Binder design against a Bacteroidota tetratricopeptide repeat protein

The target is a tetratricopeptide repeat protein from Bacteroidota.

Target sequence: MLDLYAKGYEFDCKLDGYGAMADPKNQNFPDLNITLYDHYFELAMDAYDKKNSGMAIINFSTAIKIKPADPNAWYSRAIAKDELHTWKAARRDYDKAIELAPDFTDAIVNRAANKDEAGEYDEAIKDYDRAIELEPQNAMAYFNRGNSKFNKNDKSGACEDWTKAKDLGAGYAQKRIIDNCK

Starting minibinder: EERLMSITPSDLDRVFDELSSSSSSSSRSSRRNGGRRYSFKEAETLLNTPDGQELLEEILAERRAAAAAAA

Structure prediction before any mutation:
């Protein structure tokens, strides 16, 4: 009934059917935790794809309980919370993902965008600065930082950042330059 | 003076969904990219296509107009 699921495998006894793949460390359920984590992570991703961010958050929360030191589920839960406009709750999950992986540039950029949505442009710019320090060729970080600077009335700084994004290959920055940077 | 909207995960999801011909979720392990069917780099590659740039501008303009109307 549930004994196959309790092993954390999909009847994967390594195809030979031997008990030889029943390594004693499986009795500590390390492979079960990996399979359960993947299961709930996939359920969460499926829910998110179907625009059910509430269910995504529930299933990411379960994945986090299984592997609390894996930054990916924290990061993914933050994105689902941003979709629901619960900005502060998302912020805390981004913070945790970045604590667990300080060079997680995508999480830093998305935390900055979360701060932009809250109108916290100075704090967003600090995060974009950090992302650019980690990845000096991250065109989207420059593009978004330009937007934050523009929203603070720093038009010359915005145009420098949009131009840098364009030079790095961000064709999507061109319209900002044309519209705002004579 | 309307504020300019930064690219968010929701914007990337919409660009990917509209420019991808299939959104099947059968490949569960490949979807560990932050709850997405794509990596950040894959999304940026789509944004740099002519269709991606046009769609992004429509999305950001809609968000900008909605923000202006709410003020």
């Amino acid at each position: 009934m549930l004994d196959l699921y309790a092993k954390g495998y999909e009847f994967d006894c390594k195809l030979d059917g031997y008990g030889a793949m029943a390594d004693p460390k499986n009795q500590n359920f390390p492979d079960l935790n990996i399979t359960l984590y993947d299961h709930y992570f996939e359920l969460a991703m499926d829910a998110y794809d179907k625009k059910n961010s509430g269910m995504a958050i529930i299933n990411f929360s379960t994945a986090i309980k299984i592997k609390p030191a894996d930054p990916n589920a924290w990061y993914s839960r933050a994105i689902a919370k941003d979709e629901l406009h619960t900005w502060k709750a998302a912020r805390r999950d981004y913070d945790k993902a970045i604590e667990l992986a300080p060079d997680f540039t995508d999480a830093i950029v998305n935390r900055a965008a979360n701060k932009d949505e809250a109108g916290e442009y100075d704090e967003a710019i600090k995060d974009y600065d950090r992302a650019i320090e980690l990845e000096p060729q991250n065109a989207m970080a420059y593009f978004n930082r330009g937007n934050s600077k523009f929203n603070k009335n720093d038009k010359s700084g915005a145009c420098e950042d949009w131009t840098k994004a364009k030079d790095l290959g961000a064709g999507y920055a061109q319209k900002r330059i044309i519209d705002n940077c004579k | 003076e309307e504020r300019l909207m930064s690219i968010t995960p929701s914007d990337l999801d919409r660009v990917f969904d509209e420019l991808s011909s299939s959104s099947s979720s059968s490949s569960r392990s490949s979807r560990r990219n932050g709850g997405r069917r794509y990596s950040f780099k894959e999304a940026e590659t789509l944004l740099n296509t002519p269709d991606g740039q046009e769609l992004l501008e429509e999305i950001l303009a809609e968000r900008r107009a909605a923000a202006a109307a709410a003020a």

All structures and binding effects described here are computed predictions, not measurements.

The first variant makes the swaps L19F and R37Y in the starting design, which serves as the reference. Helical L19 has no lasting target contact, while loop residue R37 forms a salt bridge with target D49. The variant ranks far worse. Neither new ring engages the target, the binder shifts, and its D13 loses a hydrogen bond to target Y48. Either swap could be responsible.

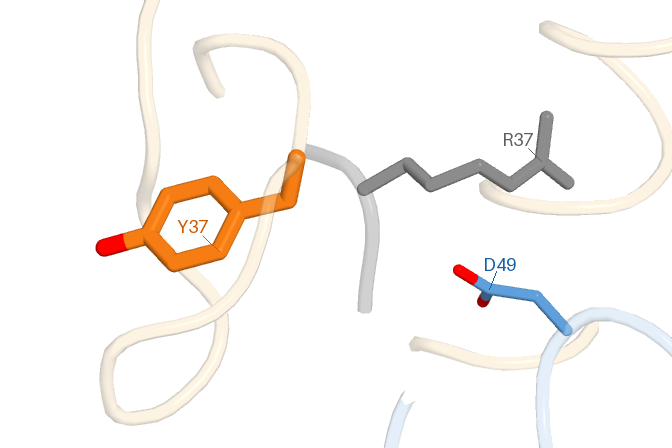
R37Y beside target D49, with the old side chain gray, the new one orange and target residues blue. Throughout, dashed lines are the polar contacts of just the one model drawn; some don't hold up in repeat predictions, and the text doesn't count them.

Next come D13P, in helix 1, where aspartate hydrogen-bonds to target Y48, and R28W, at a loop position without steady contacts. The pair is predicted to diminish binding. P13 still lies against Y48 but cannot hydrogen-bond to it, W28 finds no partner, and binder S10 lets go of target E83. Proline may also distort the helix.

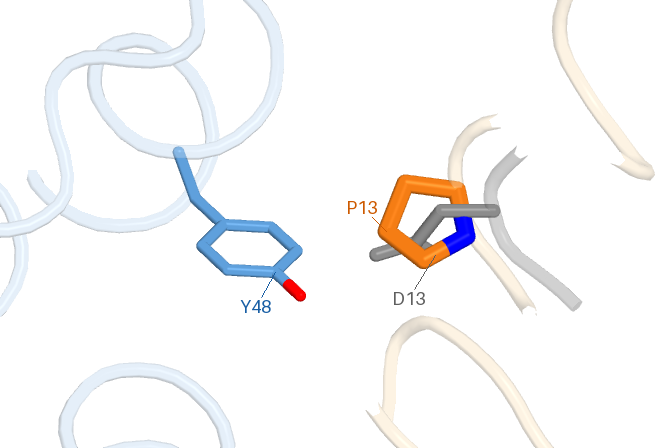
D13P with target Y48.

G35W replaces a loop glycine that grazes target F41, M45 and S76, while E44Y replaces a helix 3 glutamate hydrogen-bonded to target Y172. This variant ranks worse. W35 settles against target M45, Y48, S76 and I79, but Y44 only brushes Y172. Losing the glutamate's bond may outweigh the added packing.

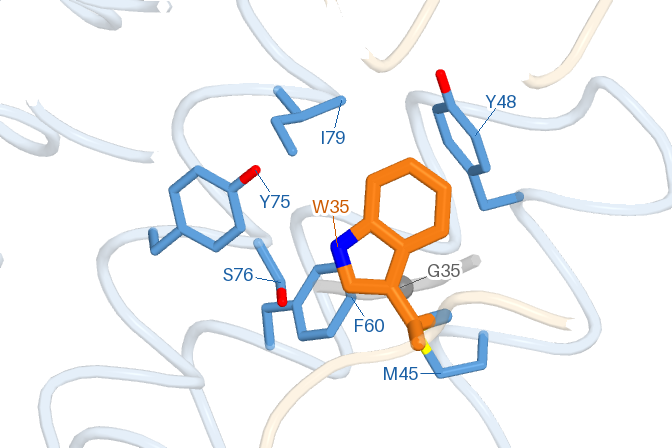
G35W among target M45, Y48, S76 and I79.

Another variant combines E1H, S6N and L60F. Binder E1 and L60 lightly touch target N153 and R176, respectively, and loop residue S6 hydrogen-bonds to target D116. The ranking is essentially unchanged, so the reference stays. H1 meets target F150, F60 rests on R176, and N6 trades the D116 bond for bonds to target Y128, N147 and S148. The extra contacts bring no evident gain.

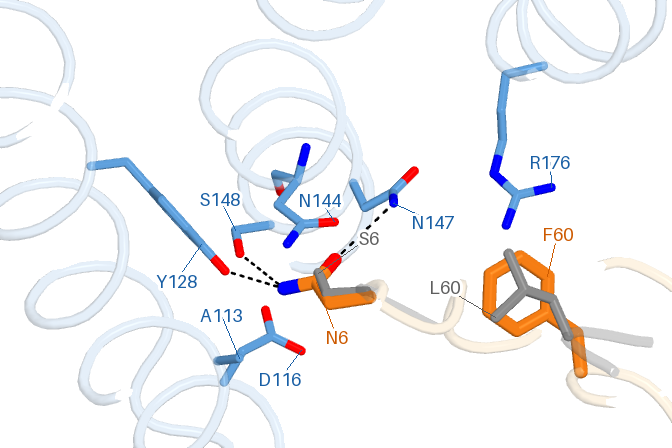
S6N and L60F with target D116, Y128, N147, S148 and R176.

L12D and D13T alter neighbors in helix 1, where leucine packs against target M140 and aspartate bonds to target Y48. Binding is predicted to be much weaker, and the binder cannot be placed reliably. A charge beside methionine plausibly costs hydrophobic contact, and threonine may not reach Y48.

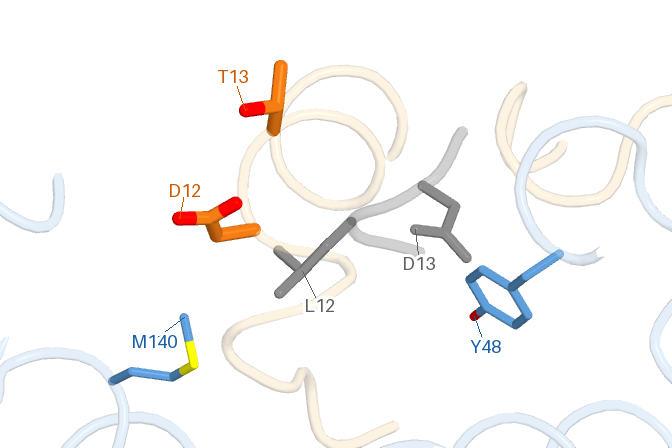
L12D and D13T with target M140 and Y48.

I7A shortens a loop residue nestled against target M140, F143 and Y172, and R64Y changes a helix 4 residue with no regular partner. Together they are computed to be strongly unfavorable, leaving the binding position uncertain. I7A is the likelier cause, since alanine would leave much of that hydrophobic patch uncovered.

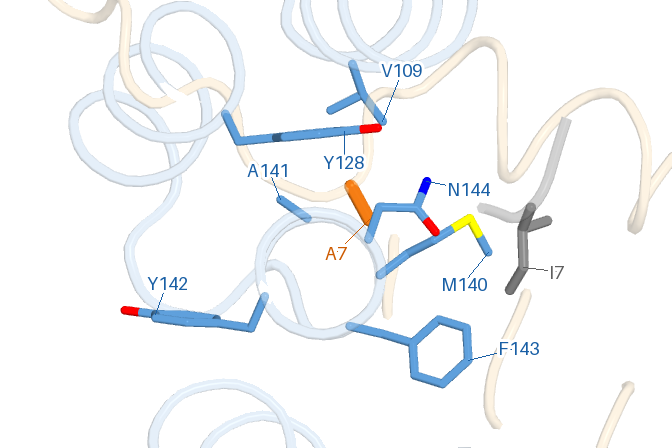
I7A, overlaid on the reference pose, near target M140, F143 and N144.

L4I, N48H and L60V are tried together. Loop residue L4 lies against target N147, F150 and W162, N48 in helix 3 hydrogen-bonds to the backbone of target G169 and G171, and L60 skims target R176. The variant ranks far worse and has no dependable pose. Histidine may fail to reproduce the asparagine's bonds, though the effects cannot be separated.

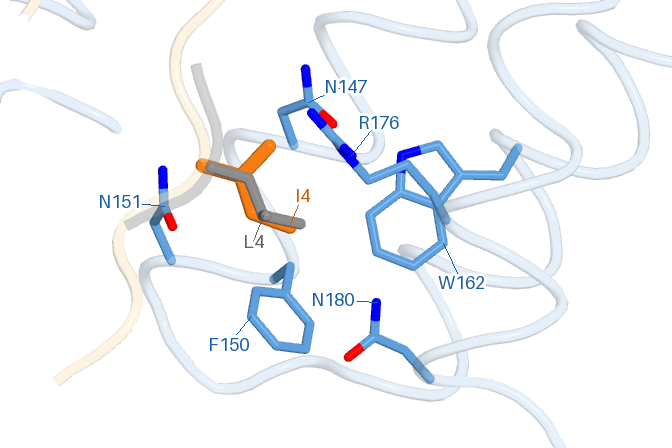
L4I with target N147, F150 and W162.

L56M, E57Q and L60I all fall in helix 4. L56 packs against target Y172, E57 lies along target K175 and pairs with R176, and L60 grazes that arginine. These swaps are expected to hurt. The binder shifts, and none of the new side chains holds a contact. Removing a negative charge beside basic target residues may help loosen the helix.

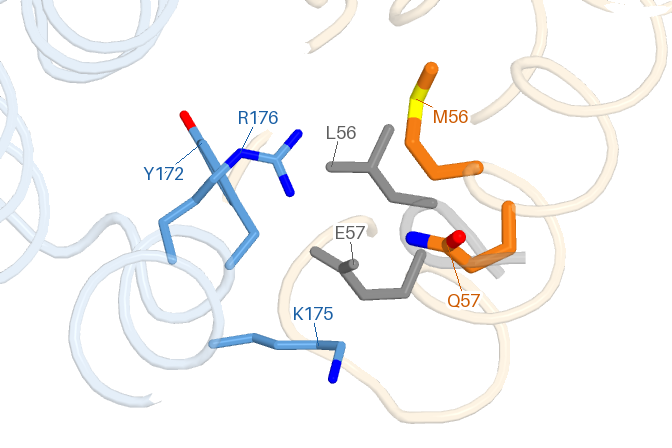
E57Q and L56M with target Y172, K175 and R176.

L4F, N48P and Q53E change the leucine beside target F150, the asparagine bonded to the target backbone, and a helix 4 glutamine resting on target G171 and Y172. The variant is predicted to bind far more weakly, with no trustworthy placement. Phenylalanine may crowd its site, while proline removes the amide side chain and could disrupt helix 3.

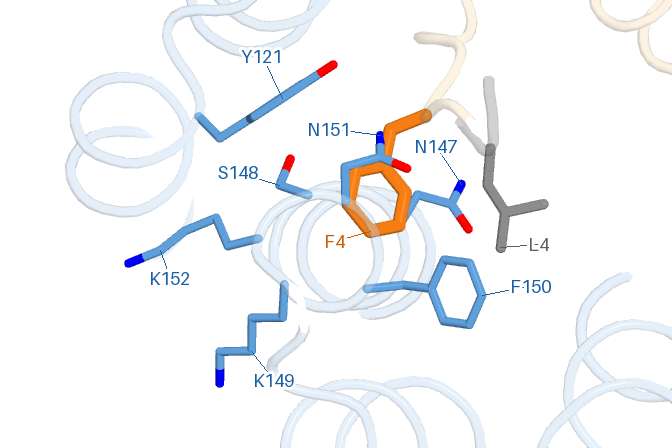
L4F, overlaid on the reference pose, near target N147, F150 and N151.

L4I and S6N now join R63K, which replaces a helix 4 arginine salt-bridged to target E117. L4 starts against target F150 and W162, and S6 bonded to target D116. The result ranks far worse. I4 and N6 keep those contacts, but K63 hardly reaches E117. The lost bridge may contribute, though the contacts do not explain so large a drop.

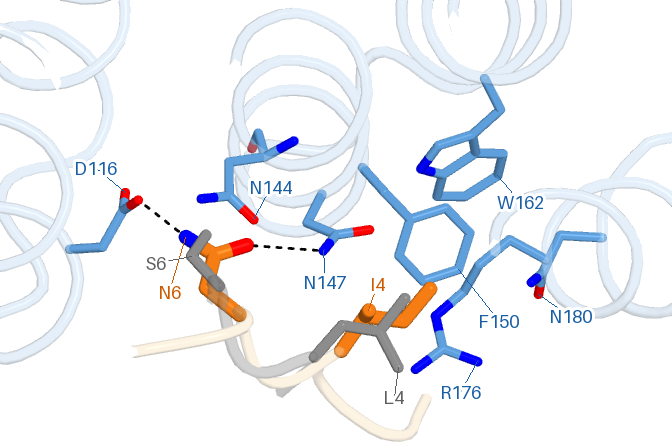
L4I and S6N with target D116, N147, F150 and W162.

Pairing E44Q with R63K changes the binder's hydrogen-bond partner for target Y172 and its helix 4 partner for target E117. This is predicted to diminish binding. Lysine keeps the salt bridge here, whereas Q44 loses the hydrogen bond despite resembling glutamate in shape. That suggests the carboxylate matters.

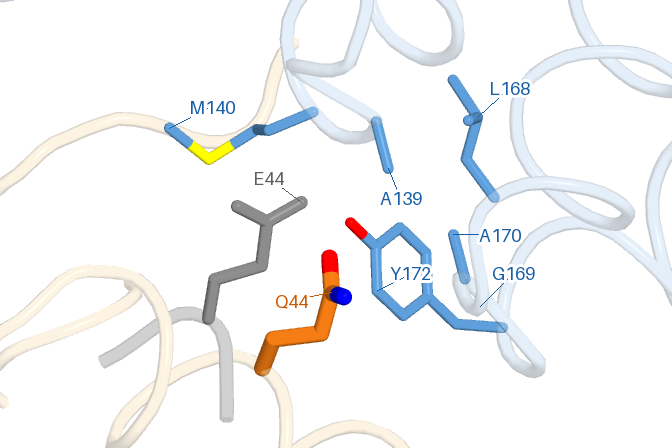
E44Q with target M140, G169, A170 and Y172.

G35R, Q53R and L56I replace the loop glycine near target M45 and two helix 4 residues that lean on target Y172. The combination is computed to be highly unfavorable, and no convincing pose emerges. R53 would bring positive charge near target K175 and R176, and branched isoleucine suits helices less well than leucine, but neither explanation is isolated.

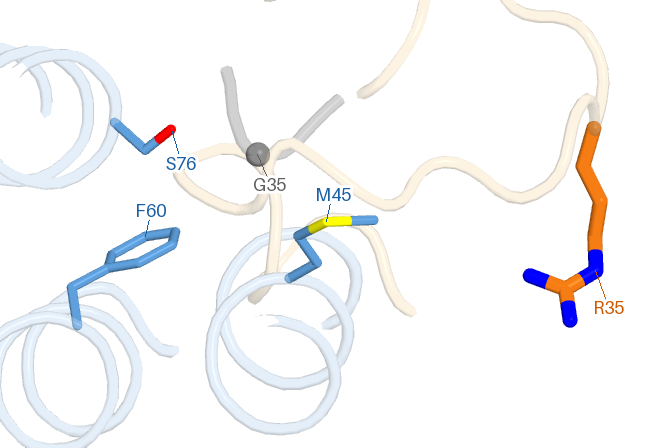
G35R, overlaid on the reference pose, near target M45, F60 and S76.

E2K, R31Q and R36K affect peripheral loop residues. E2 brushes target F150, R31 has no stable partner, and R36 skims target M45 and I79. The variant ranks about level and is not kept. K36 gains a salt bridge to target D106, while K2 and Q31 make only glancing contacts. These positions appear tolerant.

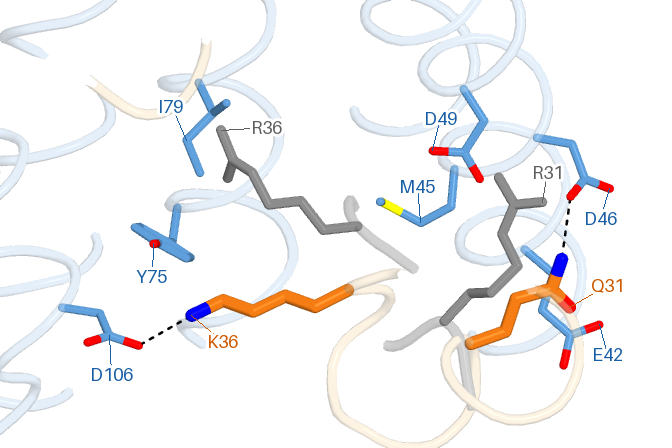
R31Q and R36K with target E42, M45, I79 and D106.

P9A changes a helix 1 proline set against target I79 and N110, and F40S a helix 3 ring resting on target D106 and M140. Predicted binding is about the same, and the reference stands. A9 retains I79 and hydrogen-bonds to N110 through its backbone, while S40 makes little contact. Either the ring is dispensable or the swaps offset each other.

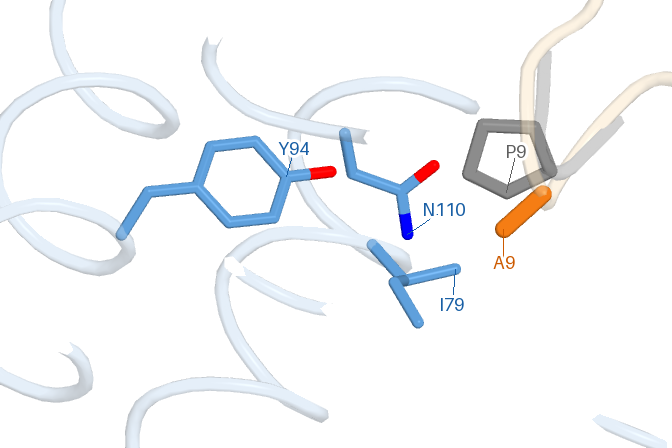
P9A with target I79 and N110.

P9V revisits the proline beside target I79 and N110, along with E44K at the glutamate bonded to target Y172. The variant ranks worse. V9 preserves the packing, but K44 disengages and the binder shifts. Losing the glutamate is again the likelier cause.

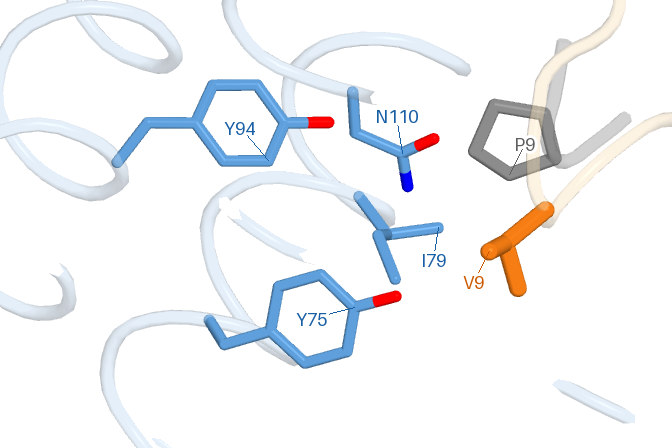
P9V with target I79 and N110.

L4V, P9A and N33D change the leucine against target N147, F150 and W162, the proline at target I79, and a loop asparagine without lasting contacts. They are predicted to boost binding, and this variant becomes the reference. V4 gives up W162 but keeps N147, F150 and a backbone bond to target N151. A9 again bonds to target N110. D33 grazes target N72 and Y75, and nearby binder R31 gains a backbone bond to N72. Better loop seating may contribute, but no single swap can be credited. The bridge from binder R37 to target D49 disappears, so it seems inessential.

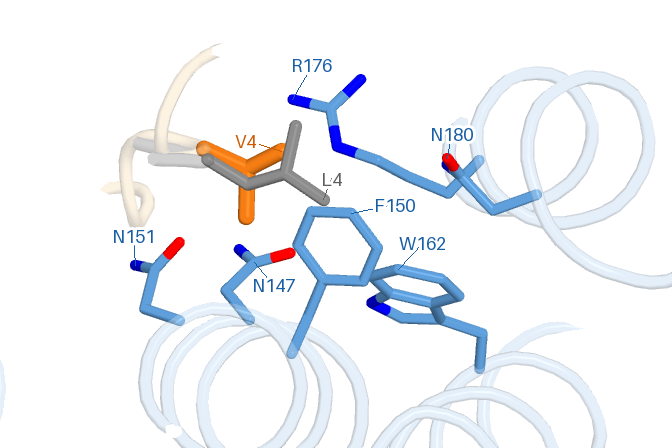
L4V with target N147, F150, N151 and W162.

The new reference receives R36G, E44P and Q53E. Here R36 hydrogen-bonds to target S76, while E44 and Q53 both engage target Y172. The swaps are expected to hurt badly, and the binder has no reliable placement. Proline removes the bond to Y172 and probably strains helix 3, though the other swaps may add to the loss.

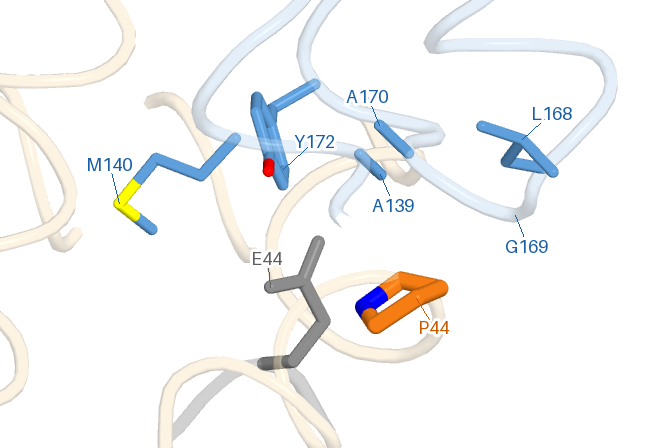
E44P, overlaid on the reference pose, near target M140, A170 and Y172.

M5F changes a loop methionine whose backbone bonds to target N147, and L60F the leucine skimming target R176. This variant is predicted to bind more tightly and becomes the reference. The F5 backbone bonds to both N147 and R176, F60 touches R176 only lightly, and binder N48 regains packing on target Y172 that the previous reference lacked. The rings may help position the backbone, but their individual roles are unresolved.

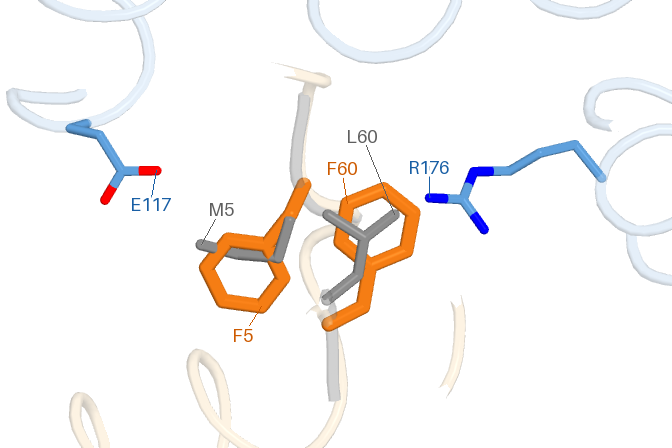
M5F and L60F with target E117 and R176.

This is the best design overall, carrying L4V, M5F, P9A, N33D and L60F. It ranks better than the start and has a confidently predicted interface.

Final sequence: EERVFSITASDLDRVFDELSSSSSSSSRSSRRDGGRRYSFKEAETLLNTPDGQELLEEIFAERRAAAAAAA

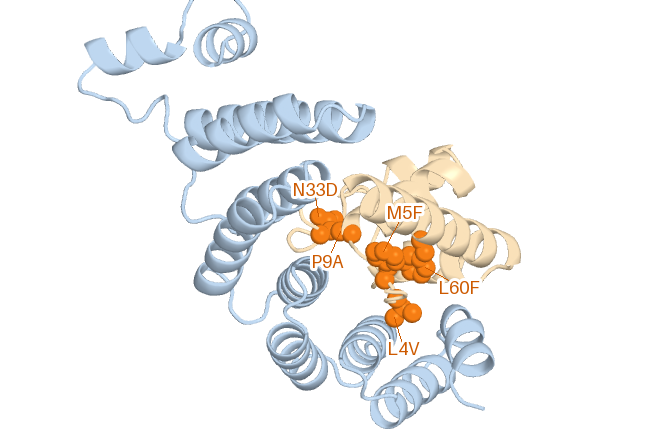
The final complex, with the target pale blue, the binder pale orange and changed side chains as orange spheres.

The predictions favor a binder whose N-terminal loop makes backbone hydrogen bonds to target N144, N147 and N151. Valine at binder position 4 suits target F150, and phenylalanines fit at 5 and 60. Hydrophobic I7 and L12 cover target M140, with I7 also reaching F143 and Y172. Alanine suffices at 9, while S6, S10 and D13 supply polar partners for target D116, E83 and Y48.

Target Y172 is the other focus, held by the carboxylate of binder E44 and surrounded by L47, N48, Q53 and L56, with N48 also bonding to the target backbone. Binder R3 and R63 complement target E117, and E57 lies beside target K175. Because the swaps come in groups, each preference is an inference. Still, the predictions argue against replacing E44 or N48, shrinking I7, charging position 12, using isoleucine or phenylalanine at 4, or introducing proline within the helices.